# Designing a nanobody against a sigma-70 region 2 protein

The target is an RNA polymerase sigma-70 region 2 domain-containing protein from the Parcubacteria group.

Target sequence: MSSFDENNISERKLVREAAVNQTARQQLRKELLPYVVRATKEFMQSRDISKHRERELVEVGMASFNRIFNIYLKNSGDRDDEEGHFYAYYIWWMRQAIVAYLK

Starting nanobody, numbered sequentially along the chain: QVQLQESGGGTVQPGGSLKLSCSAAPERTFSIYSMGWFRQAPGQEREFVAGIYWAIGSTYYADSVKGRFTISRDNAMNAVYLQMNSVKAEDTAVYYCAADVSFGRLSRREDYDYWGQGTQVTVSS

This is the structural model for those sequences.
């Protein structure tokens, strides 16, 4: 099973800790932000959205962090062997939130 | 409904290379969570080869192909590719593209919702 080789903390370990520890949850949110920024930029480029709206849309994408994380814990079951599962899950929901916001 | 179309299969010599492609339709309006490649040799079950989380680009490989195969994606084209290098006789199989919209594991066949028809790869030796 593979893991992230970058300078990031293990996402899988951090997700487990964040379920019961508020400091770990804050760290998970912090580690997630670069992925949200990149995904938001990609989404904006695909829709020809003005760069001036980047901060606004990143904020939309991050607004539901605690709610989405709690849903992930409830619904994802036994996912401990694949790094990146939560980040990919979050970005999927983030895209739906941004689409809904722009209506 | 997602429709998957594989292409690029064929015959290749041991040690050679081949690139498989898979496109998903409808392209612009659906959200794919992950995509994967599986393969099936005669008399065997479909086995995981490689997978990718669509939004973040993280990749995973079966041990048997790690270092030899590379999965990649083109988000604008809703396409995934499998670059097969240093191929071996045991890589001979029908290769299937699969898409997951239900937040499953990359390596579990049963977690994928949509499947292509398959493309044959034959390593001649």
């Amino acid at each position: 099973m593979s893991s992230f080789d970058e300078n990031n903390i293990s996402e899988r370990k951090l997700v487990r800790e964040a379920a019961v520890n508020q400091t770990a949850r804050q760290q998970l949110r912090k580690e997630l932000l670069p992925y949200v920024v990149r995904a938001t930029k990609e989404f904006m480029q695909s829709r020809d959205i003005s760069k001036h709206r980047e901060r606004e849309l990143v904020e939309v994408g991050m607004a539901s962090f605690n709610r989405i994380f709690n849903i992930y814990l409830k619904n994802s079951g036994d996912r401990d062997d694949e790094e990146g599962h939560f980040y990919a899950y979050y970005i999927w929901w983030m895209r739906q939130a941004i689409v809904a916001y722009l209506k | 409904q997602v429709q998957l179309q594989e292409s690029g299969g064929g015959t290749v010599q041991p040690g050679g290379s081949l690139k498989l492609s898979c496109s998903a339709a409808p392209e612009r309006t659906f959200s794919i969570y992950s995509m994967g490649w599986f393969r099936q040799a005669p008399g065997q079950e479909r086995e995981f080869v490689a997978g990718i989380y669509w939004a973040i680009g993280s990749t995973y490989y079966a041990d048997s192909v790690k270092g030899r195969f590379t999965i990649s994606r083109d988000n604008a084209m809703n396409a995934v590719y499998l670059q097969m290098n240093s191929v071996k006789a045991e890589d001979t199989a029908v290769y299937y593209c699969a898409a997951d919209v239900s937040f499953g594991r990359l390596s579990r066949r049963e977690d994928y919702d949509y499947w292509g028809q398959g493309t044959q790869v034959t390593v001649s030796s």

All structures and binding effects here are computed, and none has been tested experimentally.

## G104S

Is there room for a small side chain at the nanobody's Gly104? This CDR3 residue makes a backbone hydrogen bond to the target's His85, and G104S adds a hydroxymethyl group.

Predicted affinity decreases, and the candidate cannot be placed reliably on the target. Glycine may allow a close approach or a backbone bend that serine does not.

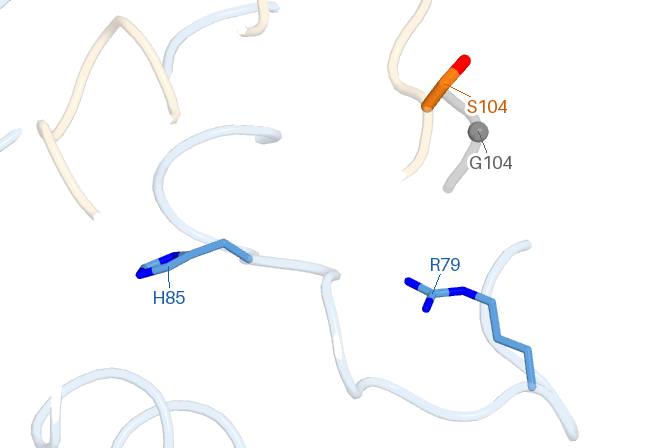
G104S near the target's Arg79 and His85, with the old side chain in gray, the new one in orange and target residues in blue. Only one of the repeated predictions is pictured each time, with dashes for its possible hydrogen bonds; the text goes by what most predictions agree on, which may be fewer bonds.

## G104T and R105L

What about threonine at 104, with leucine next door? The nanobody's Arg105 forms salt bridges with the target's Asp78 and Asp81, hydrogen-bonds to the Asp78 backbone and rests against Arg79 and Glu82.

The pair scores below the starting design and yields no trustworthy pose. Leucine gives up a positive charge beside an acidic loop, but replacing the glycine could be enough to explain the loss.

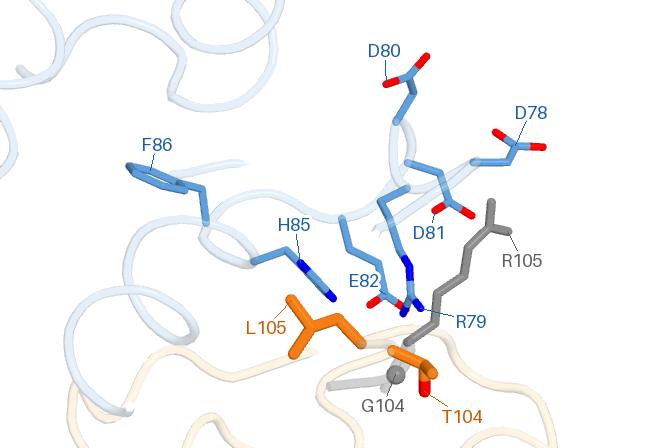
R105L and G104T laid onto the earlier pose, beside target residues Asp78 to Glu82, His85 and Phe86.

## S31Y, Y33W, S58V and Y60S

Can CDR1 take larger rings while CDR2 loses one? The nanobody's Ser31 makes a backbone hydrogen bond to the target's Trp92, while Tyr33 hydrogen-bonds to His85 and lies against His85, Ala88 and Tyr89. In CDR2, Ser58 grazes the target's Phe4, and Tyr60 covers Glu82 and Glu83, bonding to the latter's backbone.

Predicted binding is weaker, and the binding mode is uncertain. Crowding in CDR1 and lost packing in CDR2 are both plausible, but the mutations cannot be judged separately.

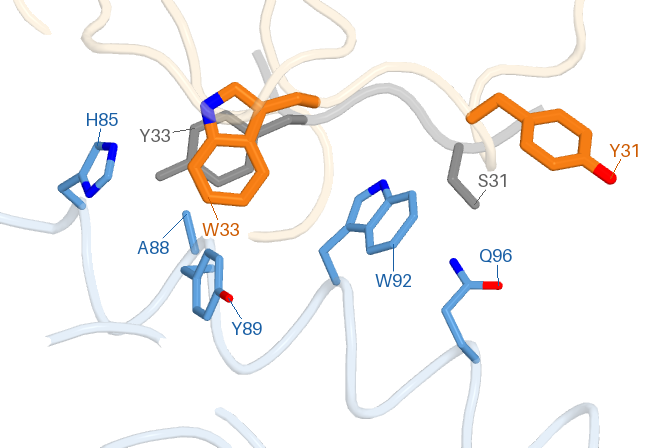
Y33W and S31Y with the target's His85, Ala88, Tyr89, Trp92 and Gln96.

## Y33L and Y53E

Could leucine and glutamate stand in for two tyrosines? Like Tyr33, the nanobody's Tyr53 touches the target's His85 and Ala88. It also packs against Gly84 and hydrogen-bonds to Glu82.

The result is a predicted loss, without a dependable model of the complex. Both rings leave the start of a target helix, and glutamate may be unwelcome so near the acidic loop.

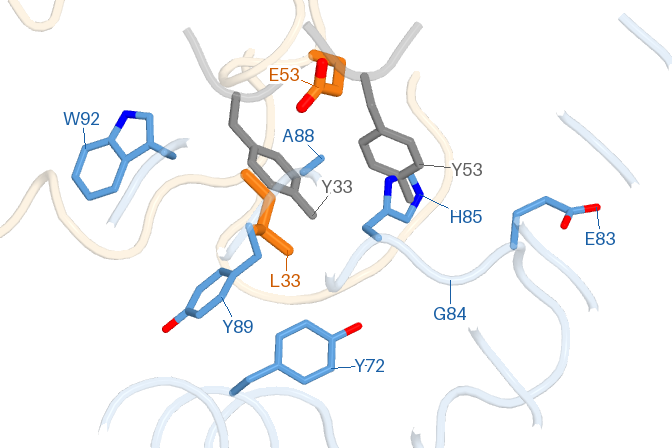
Y33L and Y53E among target residues including Glu83, Gly84, His85, Ala88 and Tyr89.

## Y53W

How does a larger aromatic fare at 53? Y53W alone changes the ring that spans the target's Gly84, His85 and Ala88 and reaches Glu82.

It scores below the starting design, and no convincing pose emerges. Aromatic character is apparently not enough, so tyrosine's size and hydroxyl position probably matter.

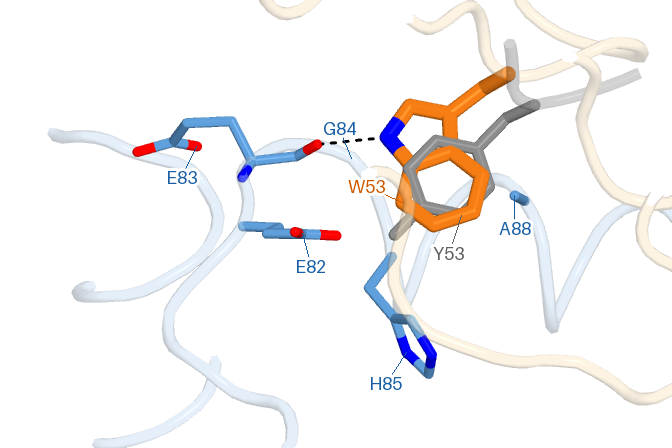
Y53W beside the target's Glu82, Glu83, Gly84, His85 and Ala88.

## Y60F and D100N

What happens when Tyr60 loses its hydroxyl and Asp100 its charge? The nanobody's Tyr60 packs on the target's Glu82 and Glu83 and bonds to the Glu83 backbone. Asp100, in CDR3, has no consistent contact with the target.

Predicted affinity increases, and both mutations carry forward into the best design so far. Phe60 lies against the target's Asp81 and Glu82, and the nanobody's Ser58 now bonds to the Glu83 backbone. Its Phe103 gains contact with the target's His85, while Tyr33 loses its hydrogen bonds there and its packing on Tyr89.

Ser58 may make the hydroxyl at 60 dispensable. Asn100 still makes no steady contact, though shedding a negative charge could help near an acidic site. Neither mutation can take the credit alone.

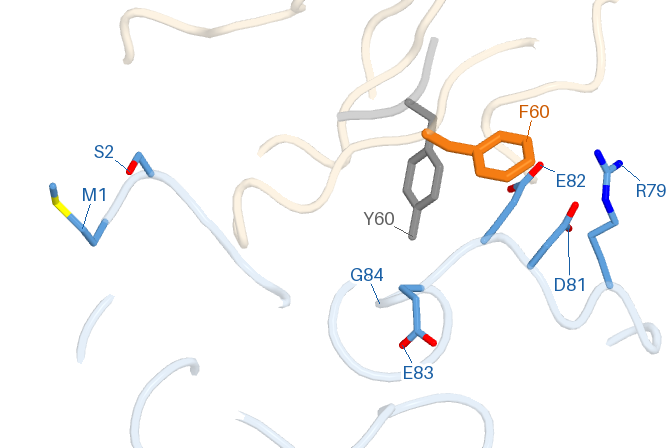
Y60F with the nearby target residues, including Asp81, Glu82 and Glu83.

## F103Y

Does adding a hydroxyl change anything at 103? In the best design so far, the nanobody's Phe103 nestles against the target's Tyr72, His85 and Tyr89.

Predicted binding is stronger, so Tyr103 is kept. It packs on the target's Tyr89 and Trp92, and the nanobody's Leu106 gains contact with Glu82. No new hydrogen bond appears, so the gain may come from how the loop settles against the helix's aromatic face.

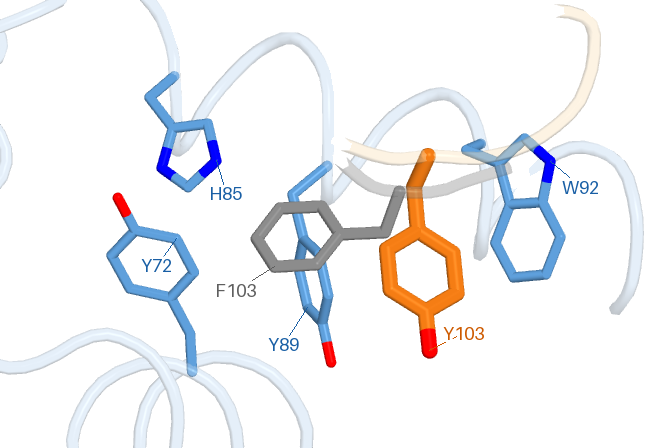
F103Y with the target's Tyr72, His85, Tyr89 and Trp92.

## S31T, Y33T, A55P and V101R

How does the interface respond to mutations in all three CDRs? The nanobody's Tyr33 now packs on the target's Ala88, Tyr89 and Trp92 and bonds to the Tyr89 backbone. Ala55 makes a backbone hydrogen bond to the target's Arg38, Val101 brushes Trp92, and Ser31 has no stable contact.

Predicted affinity decreases sharply, and the pose shifts. Thr33 only skims the target's Trp92 and Arg95, and Pro55 touches Ile91 but lacks the bond to Arg38. Thr31 and Arg101 add little. The nanobody's Tyr103 gains contacts with the target's His85 and Ala88, while Ile56 slips off Gly84 and Arg105 off Glu82. Losing the ring at 33 is a likely contributor, though it is not tested alone.

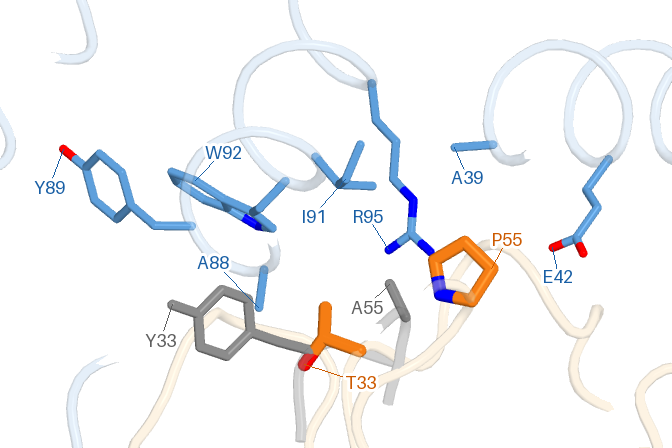
Y33T and A55P near target residues including Ala88, Tyr89, Ile91, Trp92 and Arg95.

## S58H and S107L

Can two serines give way to larger residues? The nanobody's Ser58 bonds to the backbone of the target's Glu83, and Ser107 bonds to Glu82 through both backbone and side chain.

This candidate scores far below the best design so far, with no reliable placement. Leucine cannot reproduce serine's side-chain hydrogen bond, and either replacement may crowd the acidic loop.

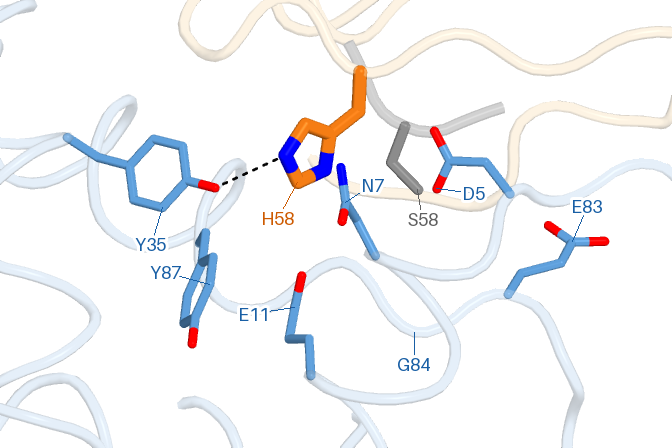
S58H with target residues including Tyr35, Glu83, Gly84 and Tyr87.

## F30Y and L106V

What do two conservative swaps do? The nanobody's Phe30 touches the target's Ser46 and makes a backbone hydrogen bond to Arg95. Leu106 packs on the target's Glu82 and bonds to it through the backbone.

They bring a large predicted loss and move the nanobody. Tyr30 meets the target's Val99, and Val106 bonds to Glu83 instead of Glu82. The nanobody's Tyr53 leaves Glu82 and Gly84, and Tyr33 loses its bond to Tyr89. New contacts from the nanobody's Tyr53 and Phe60 to Glu83, and from Ser31 to Trp92, apparently do not compensate. The hold on Glu82 may be hard to replace.

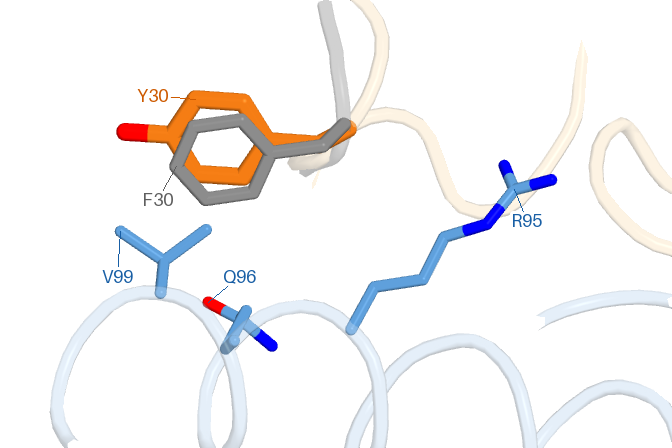
F30Y, with the old binder laid onto the new pose, near the target's Arg95, Gln96 and Val99.

## Y53T and A55E

Would a smaller hydroxyl-bearing residue suit 53, with an acid at 55? The nanobody's Tyr53 bridges the target's Glu82 and the adjoining helix, while Ala55 bonds through its backbone to Arg38.

Predicted binding is much weaker, and the pose is unresolved. Threonine is probably too short to do tyrosine's job, and the effect of Glu55 cannot be separated out.

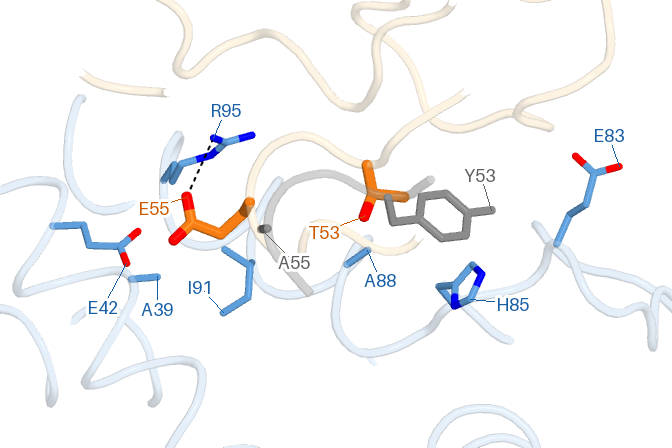
A55E and Y53T with target residues including Glu42, His85, Ala88, Ile91 and Arg95.

## I56L, F60Y, G104A and S107G

Do four modest changes add up to much? The nanobody's Ile56 packs on the target's Tyr35, Gly84 and Tyr87, and Phe60 on Asp81 and Glu82. Gly104 lightly touches the target's His85, and Ser107 hydrogen-bonds to Glu82.

Together they cause a steep predicted loss and leave no credible pose. A side chain at 104 and the missing hydroxyl at 107 are suspects, although the other mutations may contribute.

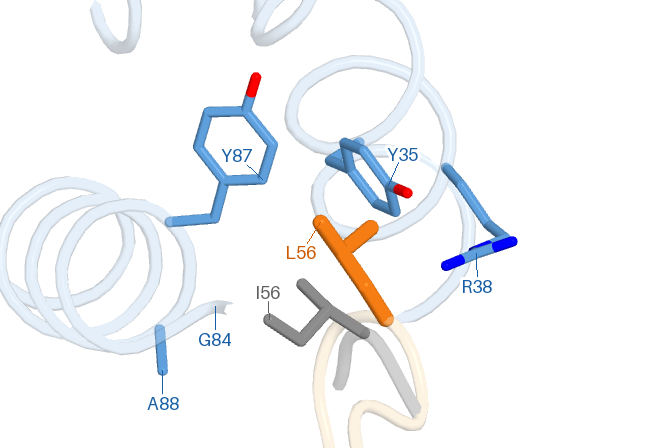
I56L laid onto the earlier pose, with the target's Tyr35, Arg38, Gly84, Tyr87 and Ala88.

## S102N, Y103V, R105H and D113A

What if CDR3 is remodeled on both sides of its glycine? The nanobody's Tyr103 packs on the target's Tyr89 and Trp92, and Arg105 now lies against Asp80, Glu82 and His85. Ser102 just reaches the target's Trp92, and Asp113 has no lasting contact.

The candidate scores above the best design so far, and all four mutations are retained. Val103 still packs on the target's Tyr89 and Trp92, so a ring is not required there. His105 touches the target's Arg79, Glu82 and His85 and adds a hydrogen bond to Glu82. Asn102 remains marginal and Ala113 makes no steady contact, while the nanobody's Arg108 comes close to the like-charged target Arg79.

The new bond and the removal of another acid could both help, but no mutation is isolated.

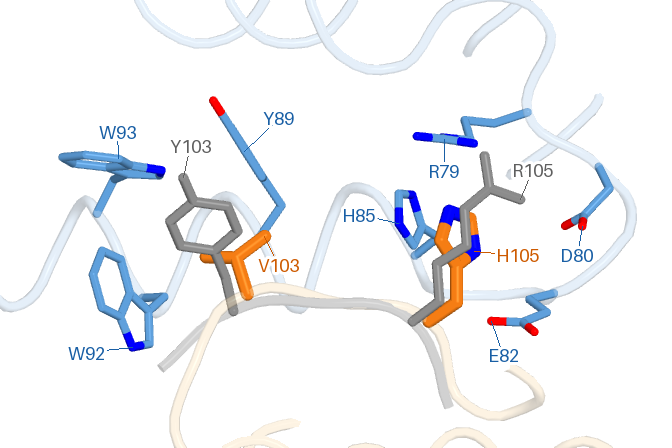
R105H and Y103V with target residues including Arg79, Glu82, His85, Tyr89 and Trp92.

## Y53R

Could a positive charge at 53 pair with the acidic loop? The nanobody's Tyr53 already hydrogen-bonds to the target's Glu82 while covering Gly84, His85 and Ala88.

Predicted affinity falls a long way, and no pose can be trusted. Any attraction to Glu82 seems unable to replace the fit of the tyrosine ring.

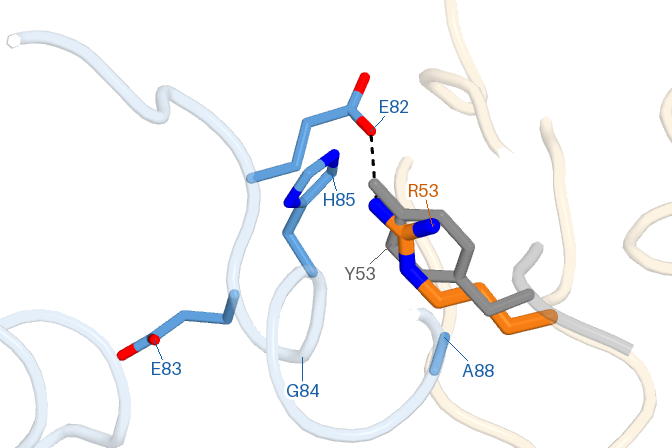
Y53R beside the target's Glu82, Glu83, Gly84, His85 and Ala88.

## Y33W, F60N, V103A and G104N

Can bulk be redistributed across the interface? The nanobody's Tyr33 and Val103 share the target's Tyr89 and Trp92, Phe60 covers Asp81 and Glu82, and Gly104 sits just beside His85.

The outcome is a large predicted loss with no well-defined complex. Positions 60 and 103 give up packing surface, while 33 and 104 may become crowded. Any of these could be responsible.

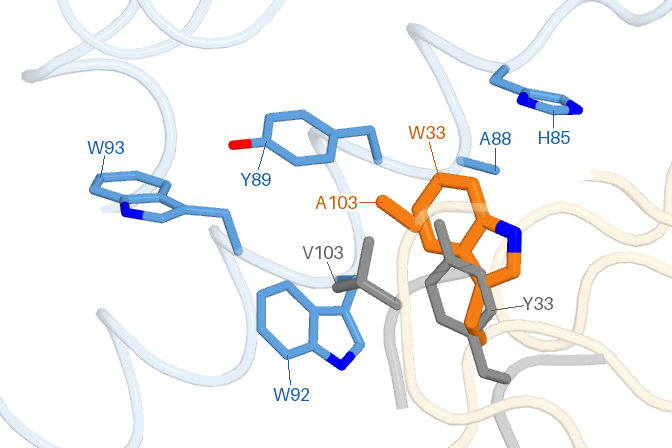
Y33W and V103A with the target's His85, Ala88, Tyr89, Trp92 and Trp93.

## Y53D and N102H

How do aspartate at 53 and histidine at 102 compare? The nanobody's Tyr53 holds the target's Glu82 and packs on Gly84, His85 and Ala88, whereas Asn102 only grazes Trp92.

Predicted binding is far weaker, and the nanobody's placement is uncertain. Aspartate removes the ring and puts an acid near the target's Glu82, making it the likelier cause, though His102 is not tested alone.

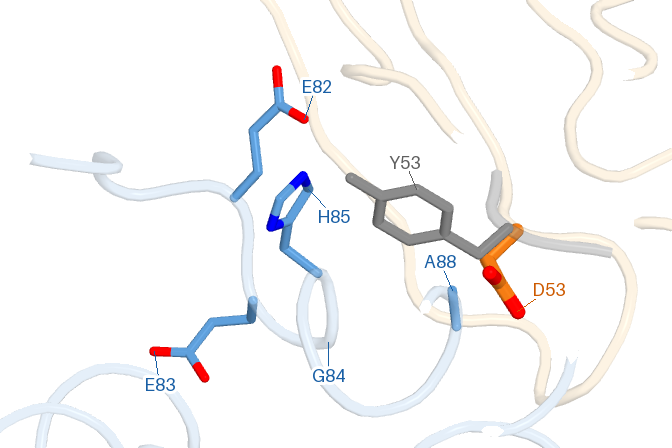
Y53D laid onto the earlier pose, beside the target's Glu82, Glu83, Gly84, His85 and Ala88.

## The resulting design

The best design overall carries Y60F, D100N, S102N, F103V, R105H and D113A, with position 103 passing through tyrosine on the way. It scores far above the start in predicted binding, and its modeled interface is moderately confident.

Final sequence: QVQLQESGGGTVQPGGSLKLSCSAAPERTFSIYSMGWFRQAPGQEREFVAGIYWAIGSTFYADSVKGRFTISRDNAMNAVYLQMNSVKAEDTAVYYCAANVNVGHLSRREDYAYWGQGTQVTVSS

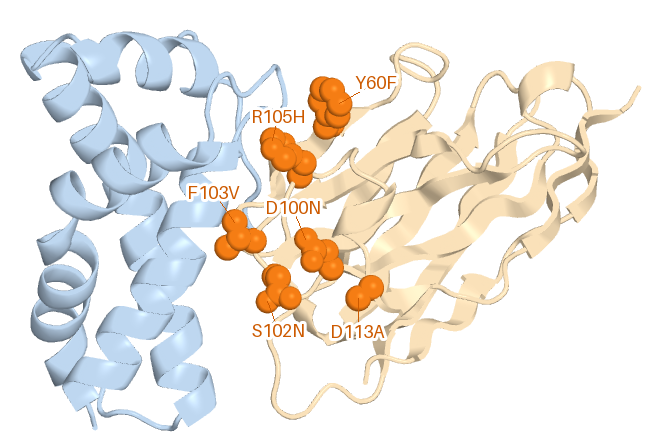
The final complex, with the target in pale blue, the nanobody in pale orange and side chains that differ from the start as orange spheres.

## What this target wants

The predictions favor a nanobody that holds the target's acidic loop and the helix that follows it. The target's Glu82 is the hub, hydrogen-bonded by the nanobody's Tyr53, His105, Ser107 and the Leu106 backbone. A small hydroxyl at 58 reaches the Glu83 backbone, and phenylalanine at 60 covers Asp81 and Glu82.

On the helix, the models favor aromatic and hydrophobic packing. The nanobody's Tyr33 lies on the target's Ala88, Tyr89 and Trp92, and position 103 can meet the latter two with tyrosine or valine. In CDR2, Ile56 fits against the target's Tyr35, Gly84, Tyr87 and Ala88, with Ala55 on Ile91.

Above all, the predictions argue against replacing Tyr53 or Gly104. Every candidate that does so scores lower, including single mutations at each position. They also disfavor changing Tyr33, Leu106 or Ser107 and placing small polar residues at 60, though that evidence comes only from combined mutations. Both multi-mutation gains remove a nanobody aspartate away from the contacts, so less negative charge may be favored, but that remains an inference.